# Nanobody design against a Belnapia response regulator receiver domain

The target, a response regulator receiver domain-containing protein from Belnapia (possibly just one domain of it): MVDHEWTRDSAQPRQLRVLVAEDEALIGMAVAYELEQRGHVVTMAGDGQKALELVAQFGAFDALVTDMQMPRLRGDELARQMRARFPDMPIVVMSANHVPEATMALEALGGPITILTKPTPFGHLADELERLERERLR

The starting nanobody: QVQLAESGGGLVQPGGSLRLSCSASGGVSRIREMGWYRQAPGKQRELVASILLIGNGRTNYADSVKGRFTISRDNVEKRVYLEMNNLKPEDTAVYYCNARTVFDPYWGQGTQVTVSS

Folding the sequences together gives this model.
């Protein structure tokens, strides 16, 4: 009974279907490895446009991790479009630089979102994603 | 390369039952999630049900099939099943098996399910 339902205890995060948008393959694989060690399932997209295509095709993602700087579609614009479709989806954005205007715009989207400045340990990224999910469920 | 083979489709009367099966081969350890999608004439392909192959096997169902369809996995035979009960004419479609790795999706060739008097 428990394996197919949301946990009621916010300290036990459920298994998430995570979409990871990252144009640097080794970084994306490292993020995927960390999230899979936590029991989550990862689908990789090499840029923001591919991420949107995967959402259109498969639809059932629980969370987004995106790099800010990507070709074809930037991570802040990807987050904006995902928030418009999924008001409560946890979103983690990774950025090489602190960019106050972009940070403010992302926070103004509402819903569970965090912006992390690189370099960030992948364990911290996973912790933040799981924190957002716990807060969403409350 | 992951290869998928579906079976179990057919013609059935309304209220009837069918069991679809999908076997996976070639790189099976890389598969993270499998599922069933369907496409009726003139409609877009839509999710029916999916199941994670790692962890607790968390499932996802389209609202239109909840309570009637059940997805399950057999890790020994490397198969995924869709039990379809209380079938309705609107369930008529080609049903496709899907498997996803971290990087790539894979699709079967599809099996026809027809629910008709």
């Amino acid at each position: 009974m428990v394996d197919h339902e949301w946990t009621r205890d916010s300290a036990q995060p459920r298994q998430l279907r995570v979409l990871v948008a990252e144009d640097e393959a080794l970084i994306g694989m490292a993020v995927a490895y960390e999230l899979e060690q936590r029991g989550h399932v990862v689908t990789m997209a090499g840029d923001g446009q591919k991420a949107l295509e995967l959402v259109a095709q498969f639809g059932a993602f629980d969370a987004l991790v995106t790099d800010m700087q990507m070709p074809r579609l930037r991570g802040d614009e990807l987050a904006r479009q995902m928030r418009a479709r999924f008001p409560d989806m946890p979103i983690v954005v990774m950025s090489a630089n602190h960019v106050p205007e972009a940070t403010m715009a992302l926070e103004a989207l509402g819903g569970p979102i965090t912006i992390l400045t690189k370099p960030t340990p992948f364990g911290h990224l996973a912790d933040e994603l799981e924190r957002l999910e716990r807060e969403r469920l409350r | 390369q992951v290869q998928l083979a579906e079976s179990g489709g057919g013609l059935v009367q309304p209220g009837g039952s069918l069991r679809l099966s999908c076997s996976a081969s070639g790189g099976v350890s890389r598969i993270r999630e499998m599922g069933w999608y369907r496409q009726a004439p003139g409609k877009q392909r839509e999710l029916v049900a999916s199941i994670l192959l790692i962890g607790n096997g968390r499932t996802n169902y389209a609202d239109s099939v909840k309570g009637r369809f059940t997805i399950s996995r057999d890790n020994v035979e490397k198969r995924v099943y869709l039990e379809m009960n209380n079938l309705k004419p609107e369930d008529t479609a080609v049903y496709y098996c899907n498997a996803r790795t971290v990087f790539d999706p894979y699709w079967g060739q599809g099996t026809q399910v027809t629910v008709s008097s």

The nanobody's CDR1 initially forms salt bridges, from R32 to target E36 and from E33 to target R17. CDR2 lies by target Q15, R17, V41 and D62, while CDR3 meets target T43, M44 and F58. Numbering is sequential along each chain, without an antibody scheme.

All structures and verdicts here come from computation, with no affinity measured. Each design changes the working design, the best nanobody so far, and is compared with it.

## CDR2 and neighboring CDR1

What does G55A do in CDR2?

Result: It is predicted to be very harmful. G55 only grazes target Q15, yet alanine leaves no reliable binding pose. The loop may depend on backbone angles or tight spacing that glycine best allows.

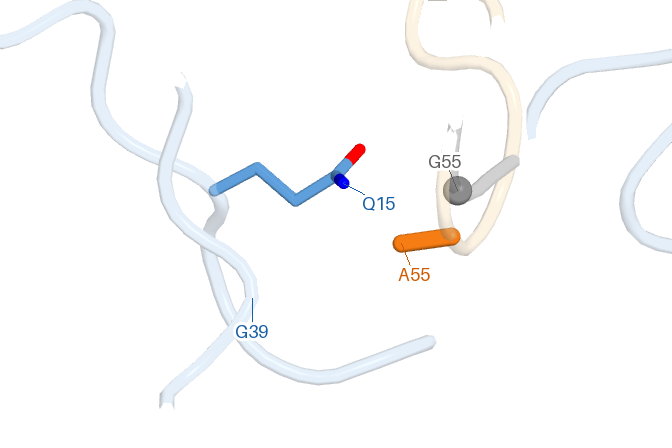
G55A near target Q15 and G39, with the old side chain gray, the new one orange and target residues blue. Dashes in these pictures mark polar contacts in a single prediction; the text follows the consensus of the predictions, so the two can differ.

How does E33Y + N56L fare?

Result: The pair is expected to hurt badly. Binder E33 pairs with target R17, while binder N56 brushes target H4 and Q15. With both replaced, no convincing pose emerges. Losing the negative charge is a plausible cause, though neither change is tested alone.

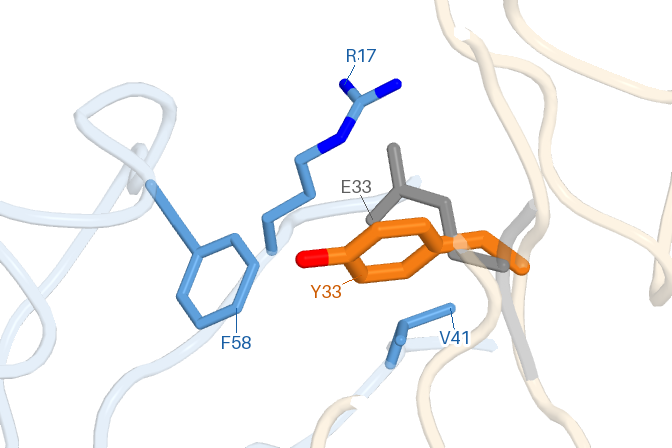
E33Y laid onto the earlier pose, with target R17, V41 and F58.

What happens with G55V?

Result: This is predicted to be very harmful. Glycine's light touch on target Q15 gives way to an uncertain pose. Branched valine restricts the backbone more than alanine does, again suggesting that this loop needs glycine's freedom.

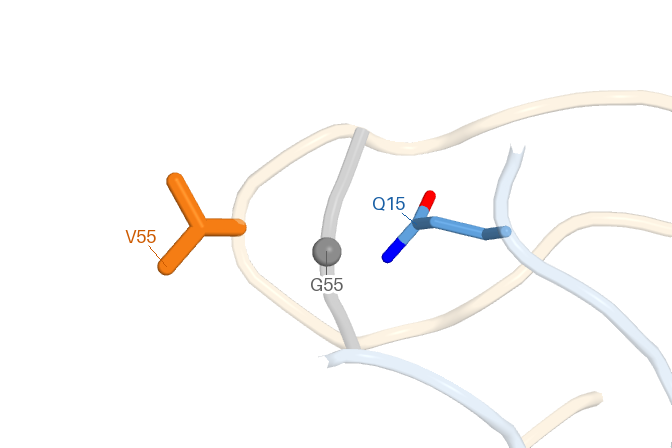
G55V beside target Q15.

## The F58 patch and the CDR2 flank

What is the effect of I51T + R100M?

Result: The pair is expected to help, and it enters the working design. In CDR3, R100 hydrogen-bonds to target T43 and rests against target F58, but sits near the likewise positive target R17. In a shifted pose, methionine gives up the hydrogen bond and keeps the F58 contact. Relief of charge repulsion may explain the gain, although binder position 51 could contribute without steadily touching the target.

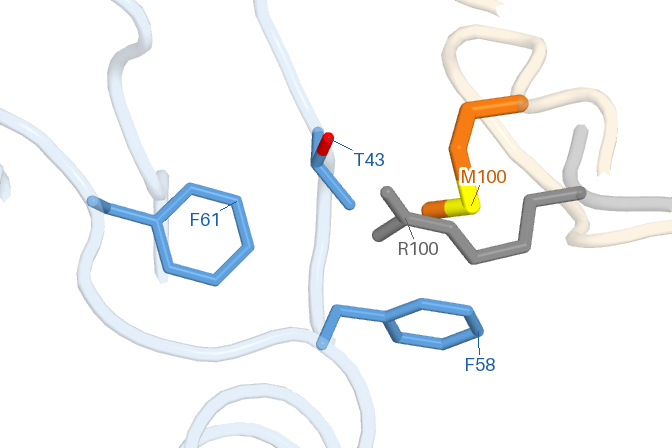
R100M with target T43, F58 and F61.

How does L53M behave in CDR2?

Result: A large harmful effect is predicted. Leucine lies against target W6, whereas methionine finds no lasting contact and the pose moves. The more flexible side chain may hold this edge of the interface less well.

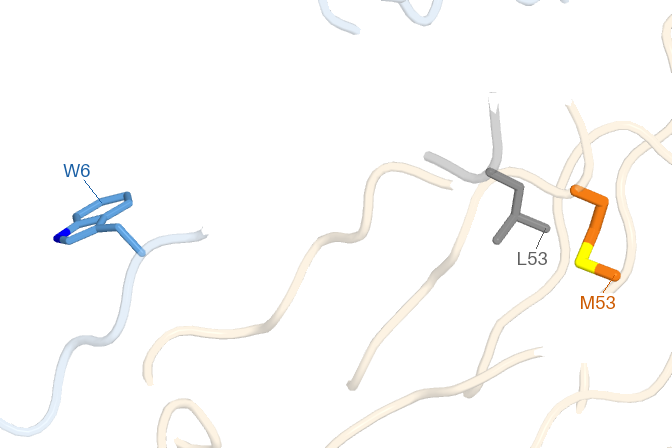
L53M beside target W6.

What comes of R58L + V102A?

Result: These changes are expected to hurt severely. Binder R58, although near positive target R14, forms a salt bridge with target D62 and a hydrogen bond to the target's Q15 backbone. Binder V102 packs against target M44 and bonds with it backbone to backbone. Leucine cannot supply arginine's polar bonds, alanine offers less surface, and the model finds no dependable pose.

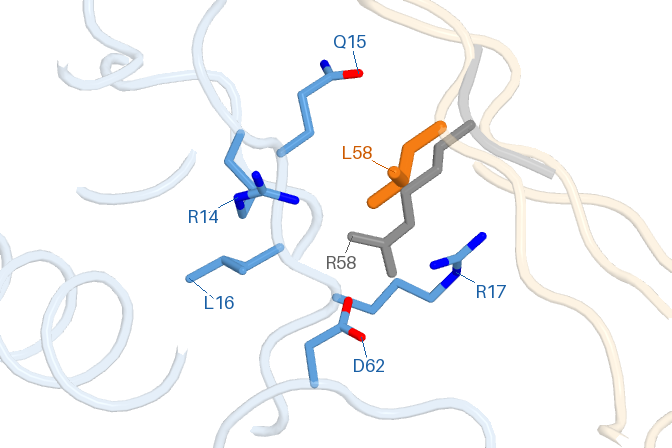
R58L with target R14, Q15, L16, R17 and D62.

## CDR3 beside the target's helix and strands

What does V102W + P105S do?

Result: It is predicted to be helpful, and both changes are kept. Valine touches only target M44. Tryptophan retains that packing and backbone bond, spreads across target M29, A32, Y33, E36 and V42, and hydrogen-bonds to E36. Serine, like proline, touches target F58. As the pose shifts, binder I54 reaches target E36, and binder G57 and R58 gain backbone bonds to target Q15. The broad ring looks useful, but its share of the gain is not isolated.

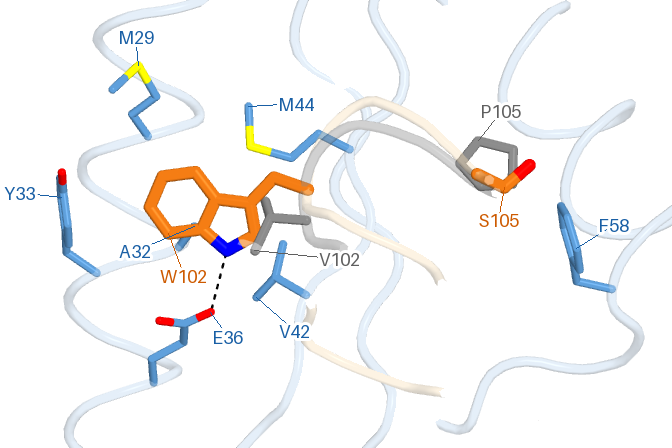
V102W + P105S with target M29, A32, Y33, E36, V42, M44 and F58.

How does I54L + W102I compare?

Result: It is predicted to be harmless but no better, so the working design stands. Leucine keeps the backbone bond to target Q15 and the packing on target V41, losing target E36. Isoleucine at 102 holds only target M44, backbone bond included. Tryptophan's extra contacts thus appear dispensable in this combination.

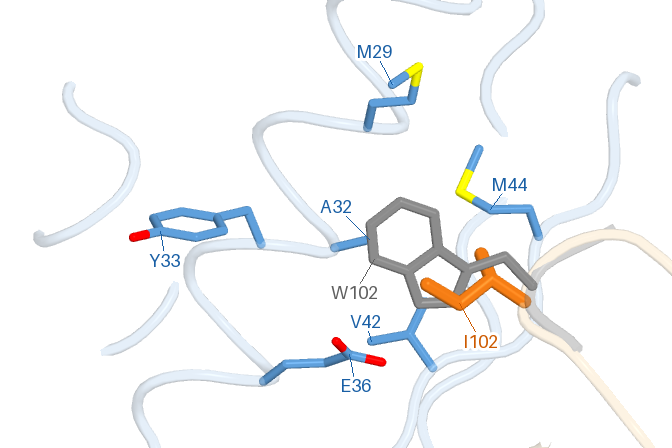
W102I with target M29, A32, Y33, E36, V42 and M44.

What about N56S + W102V?

Result: The pair is expected to make little difference and is not adopted. Valine again contacts only target M44, while serine turns a faint touch on target Q15 into hydrogen bonds. The pose shifts, binder R32 and I54 stop packing against target E36, and binder G57 loses its Q15 bond. Gains and losses may cancel.

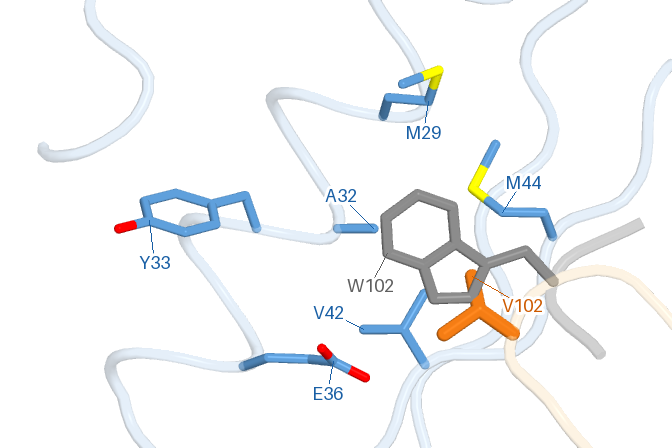
W102V with target M29, A32, Y33, E36, V42 and M44.

Where does I54Q + M100W lead?

Result: It is predicted to be strongly harmful. Tryptophan touches target T43 and F58, as methionine now does. Glutamine, however, loses isoleucine's Q15 backbone bond and V41 packing, and only skims target E36. The pose moves: binder L52 leaves target Q15 and R17 for G39, and binder N56 bonds to the target's E36 backbone. Either polarity at 54 or bulk at 100 could be displacing CDR2.

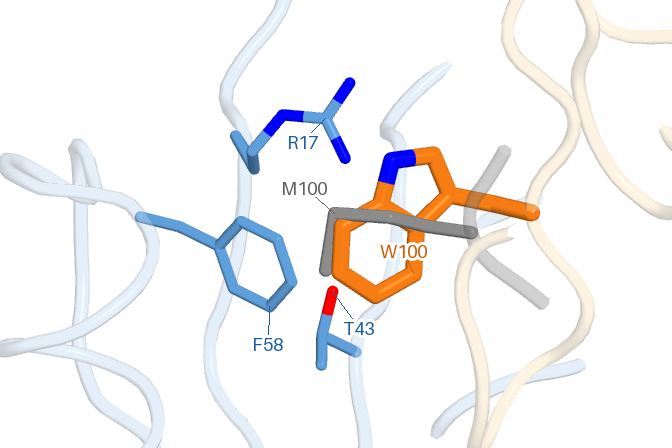
M100W with target R17, T43 and F58.

## Around target Q15 and M44

What follows from N56Q + R58Y?

Result: The pair is expected to hurt greatly, and no trustworthy pose remains. Binder N56 hardly contacts target Q15, but binder R58 packs against it, bonds to it and pairs with target D62. Uncharged tyrosine cannot form that salt bridge, making position 58 the likelier cause.

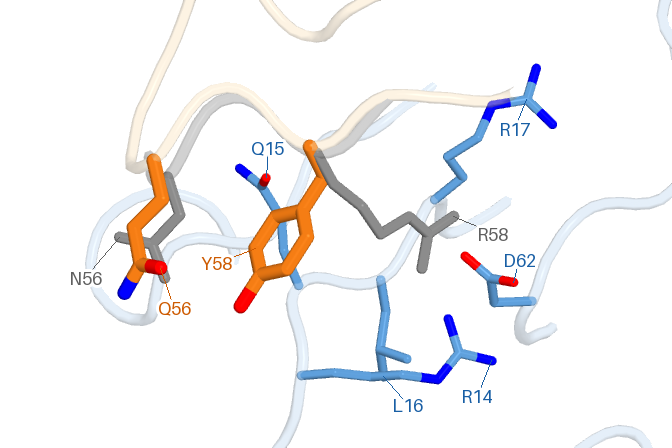
N56Q + R58Y laid onto the earlier pose, with target R14, Q15, L16, R17 and D62.

How does T101V + W102M perform?

Result: The prediction is that it hurts badly. Binder position 101 loses its slight contact with target V42. Methionine keeps only target A32 and M44, including the backbone bond, and the shifted pose costs CDR2 contacts with target E36 and Q15. Since designs with smaller residues at 102 hold up, lost tryptophan contacts alone do not explain this.

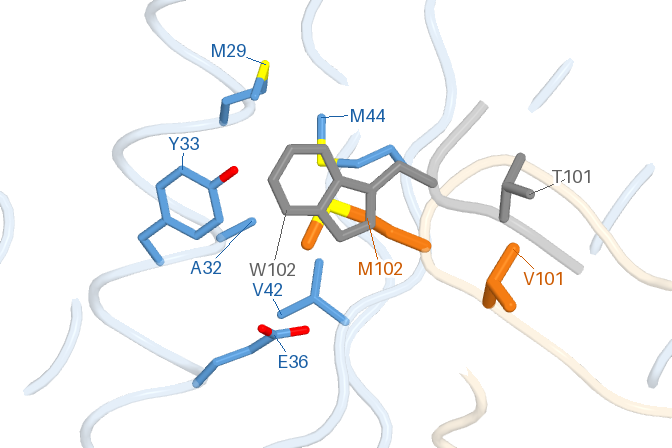
T101V + W102M with target M29, A32, Y33, E36, V42 and M44.

What does G55S + R58Y bring?

Result: It is predicted to be very harmful, with no settled pose. Serine adds a side chain where glycine skirts target Q15 and G39, and tyrosine removes the charge that pairs with target D62. Either could be responsible.

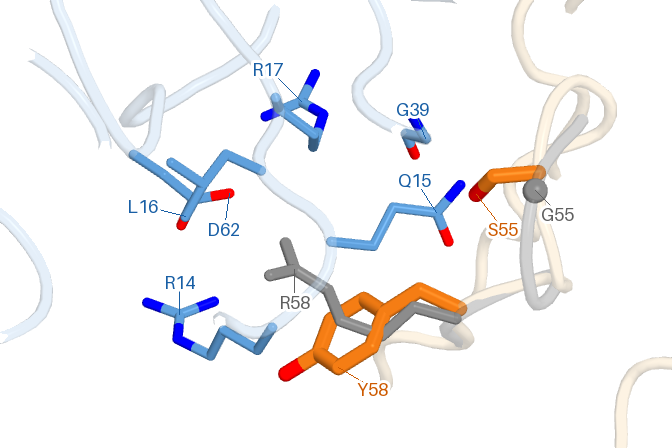
G55S + R58Y laid onto the earlier pose, with target R14, Q15, L16, R17, G39 and D62.

## The L16–R17 strand and the F58 patch

What does L52F do in CDR2?

Result: It is expected to help and joins the working design. Phenylalanine keeps leucine's contacts with target Q15, R17 and V41 and adds target L16. As the only change, it earns the credit, probably because its flat ring covers more of the strand.

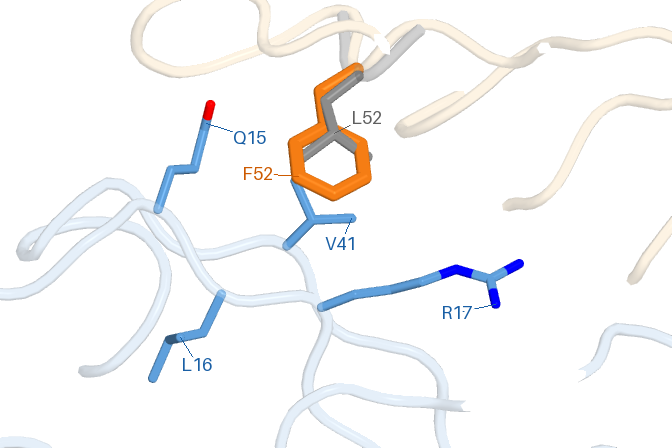
L52F with target Q15, L16, R17 and V41.

How does M100N + S105F turn out?

Result: The pair is predicted to be harmful. Asparagine keeps target F58 but loses target T43, while phenylalanine extends position 105 from F58 to target T43 and L54. The added contacts bring no net benefit, perhaps because short, polar asparagine suits this greasy patch poorly.

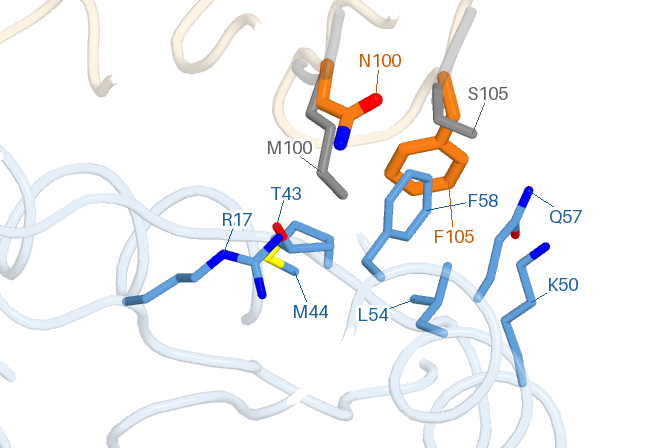
M100N + S105F with target R17, T43, M44, K50, L54, Q57 and F58.

What is the outcome of F52M + G55A?

Result: It is expected to hurt. Methionine reaches the same target residues as phenylalanine. Alanine gains a backbone bond to target Q15, but binder I54 loses its own, along with its contact with target E36. This suggests a rearranged loop, though losing the ring may also matter.

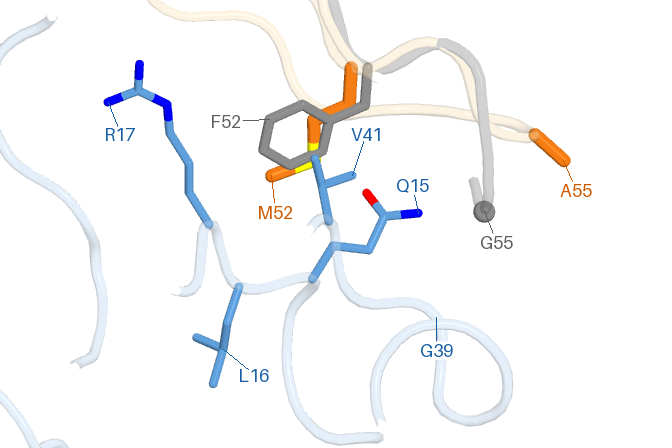
F52M + G55A with target Q15, L16, R17, G39 and V41.

What happens with F52I + G57H?

Result: A harmful effect is predicted. Isoleucine keeps target Q15, R17 and V41 but misses L16, and histidine, like glycine, scarcely reaches Q15. Binder R32 gains target V41. Reduced strand coverage fits the decline, but histidine may contribute.

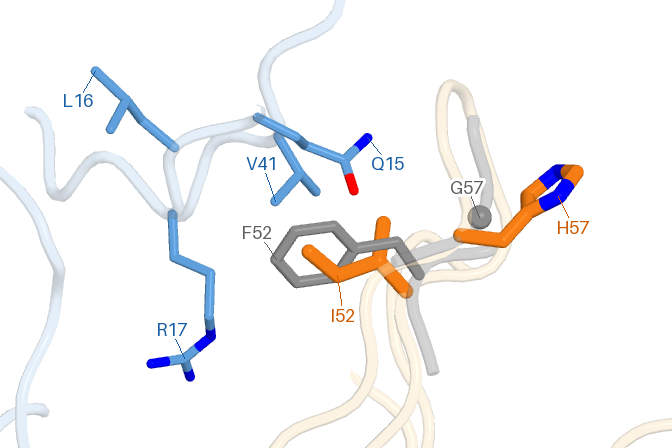
F52I + G57H with target Q15, L16, R17 and V41.

## What the target wants from a binder

The best design carries I51T + L52F + R100M + V102W + P105S and is predicted to be far better than the start, with a confidently modelled interface.

Its sequence: QVQLAESGGGLVQPGGSLRLSCSASGGVSRIREMGWYRQAPGKQRELVASTFLIGNGRTNYADSVKGRFTISRDNVEKRVYLEMNNLKPEDTAVYYCNAMTWFDSYWGQGTQVTVSS

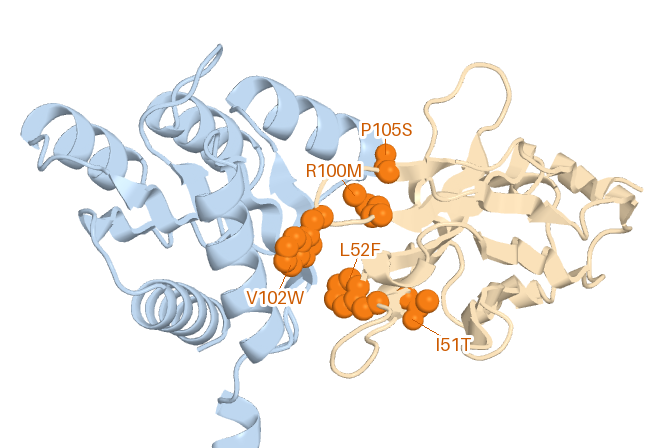
The final complex, with the target pale blue, the binder pale orange and changed side chains as orange spheres.

The predictions favor an aromatic ring at binder 52 over target Q15–R17 and V41, with leucine at 53, a branched hydrophobic residue at 54 and glycine at 55. They also favor keeping the salt bridges from binder E33 to target R17 and from binder R58 to target D62, although these residues are replaced only in paired changes. The bridge from binder R32 to target E36 is present but untested.

In CDR3, the favored design places neutral, flexible methionine at 100 against target T43 and F58, with binder Y37, S105 and W107 also meeting F58. Position 102 bonds to the target's M44 backbone and suits a hydrophobic side chain: tryptophan covers the most, but isoleucine and valine are tolerated in the combinations tried.

The predictions argue against a side chain at binder 55, methionine at 53 and, less certainly, uncharged replacements at 33 or 58 and positive charge at 100.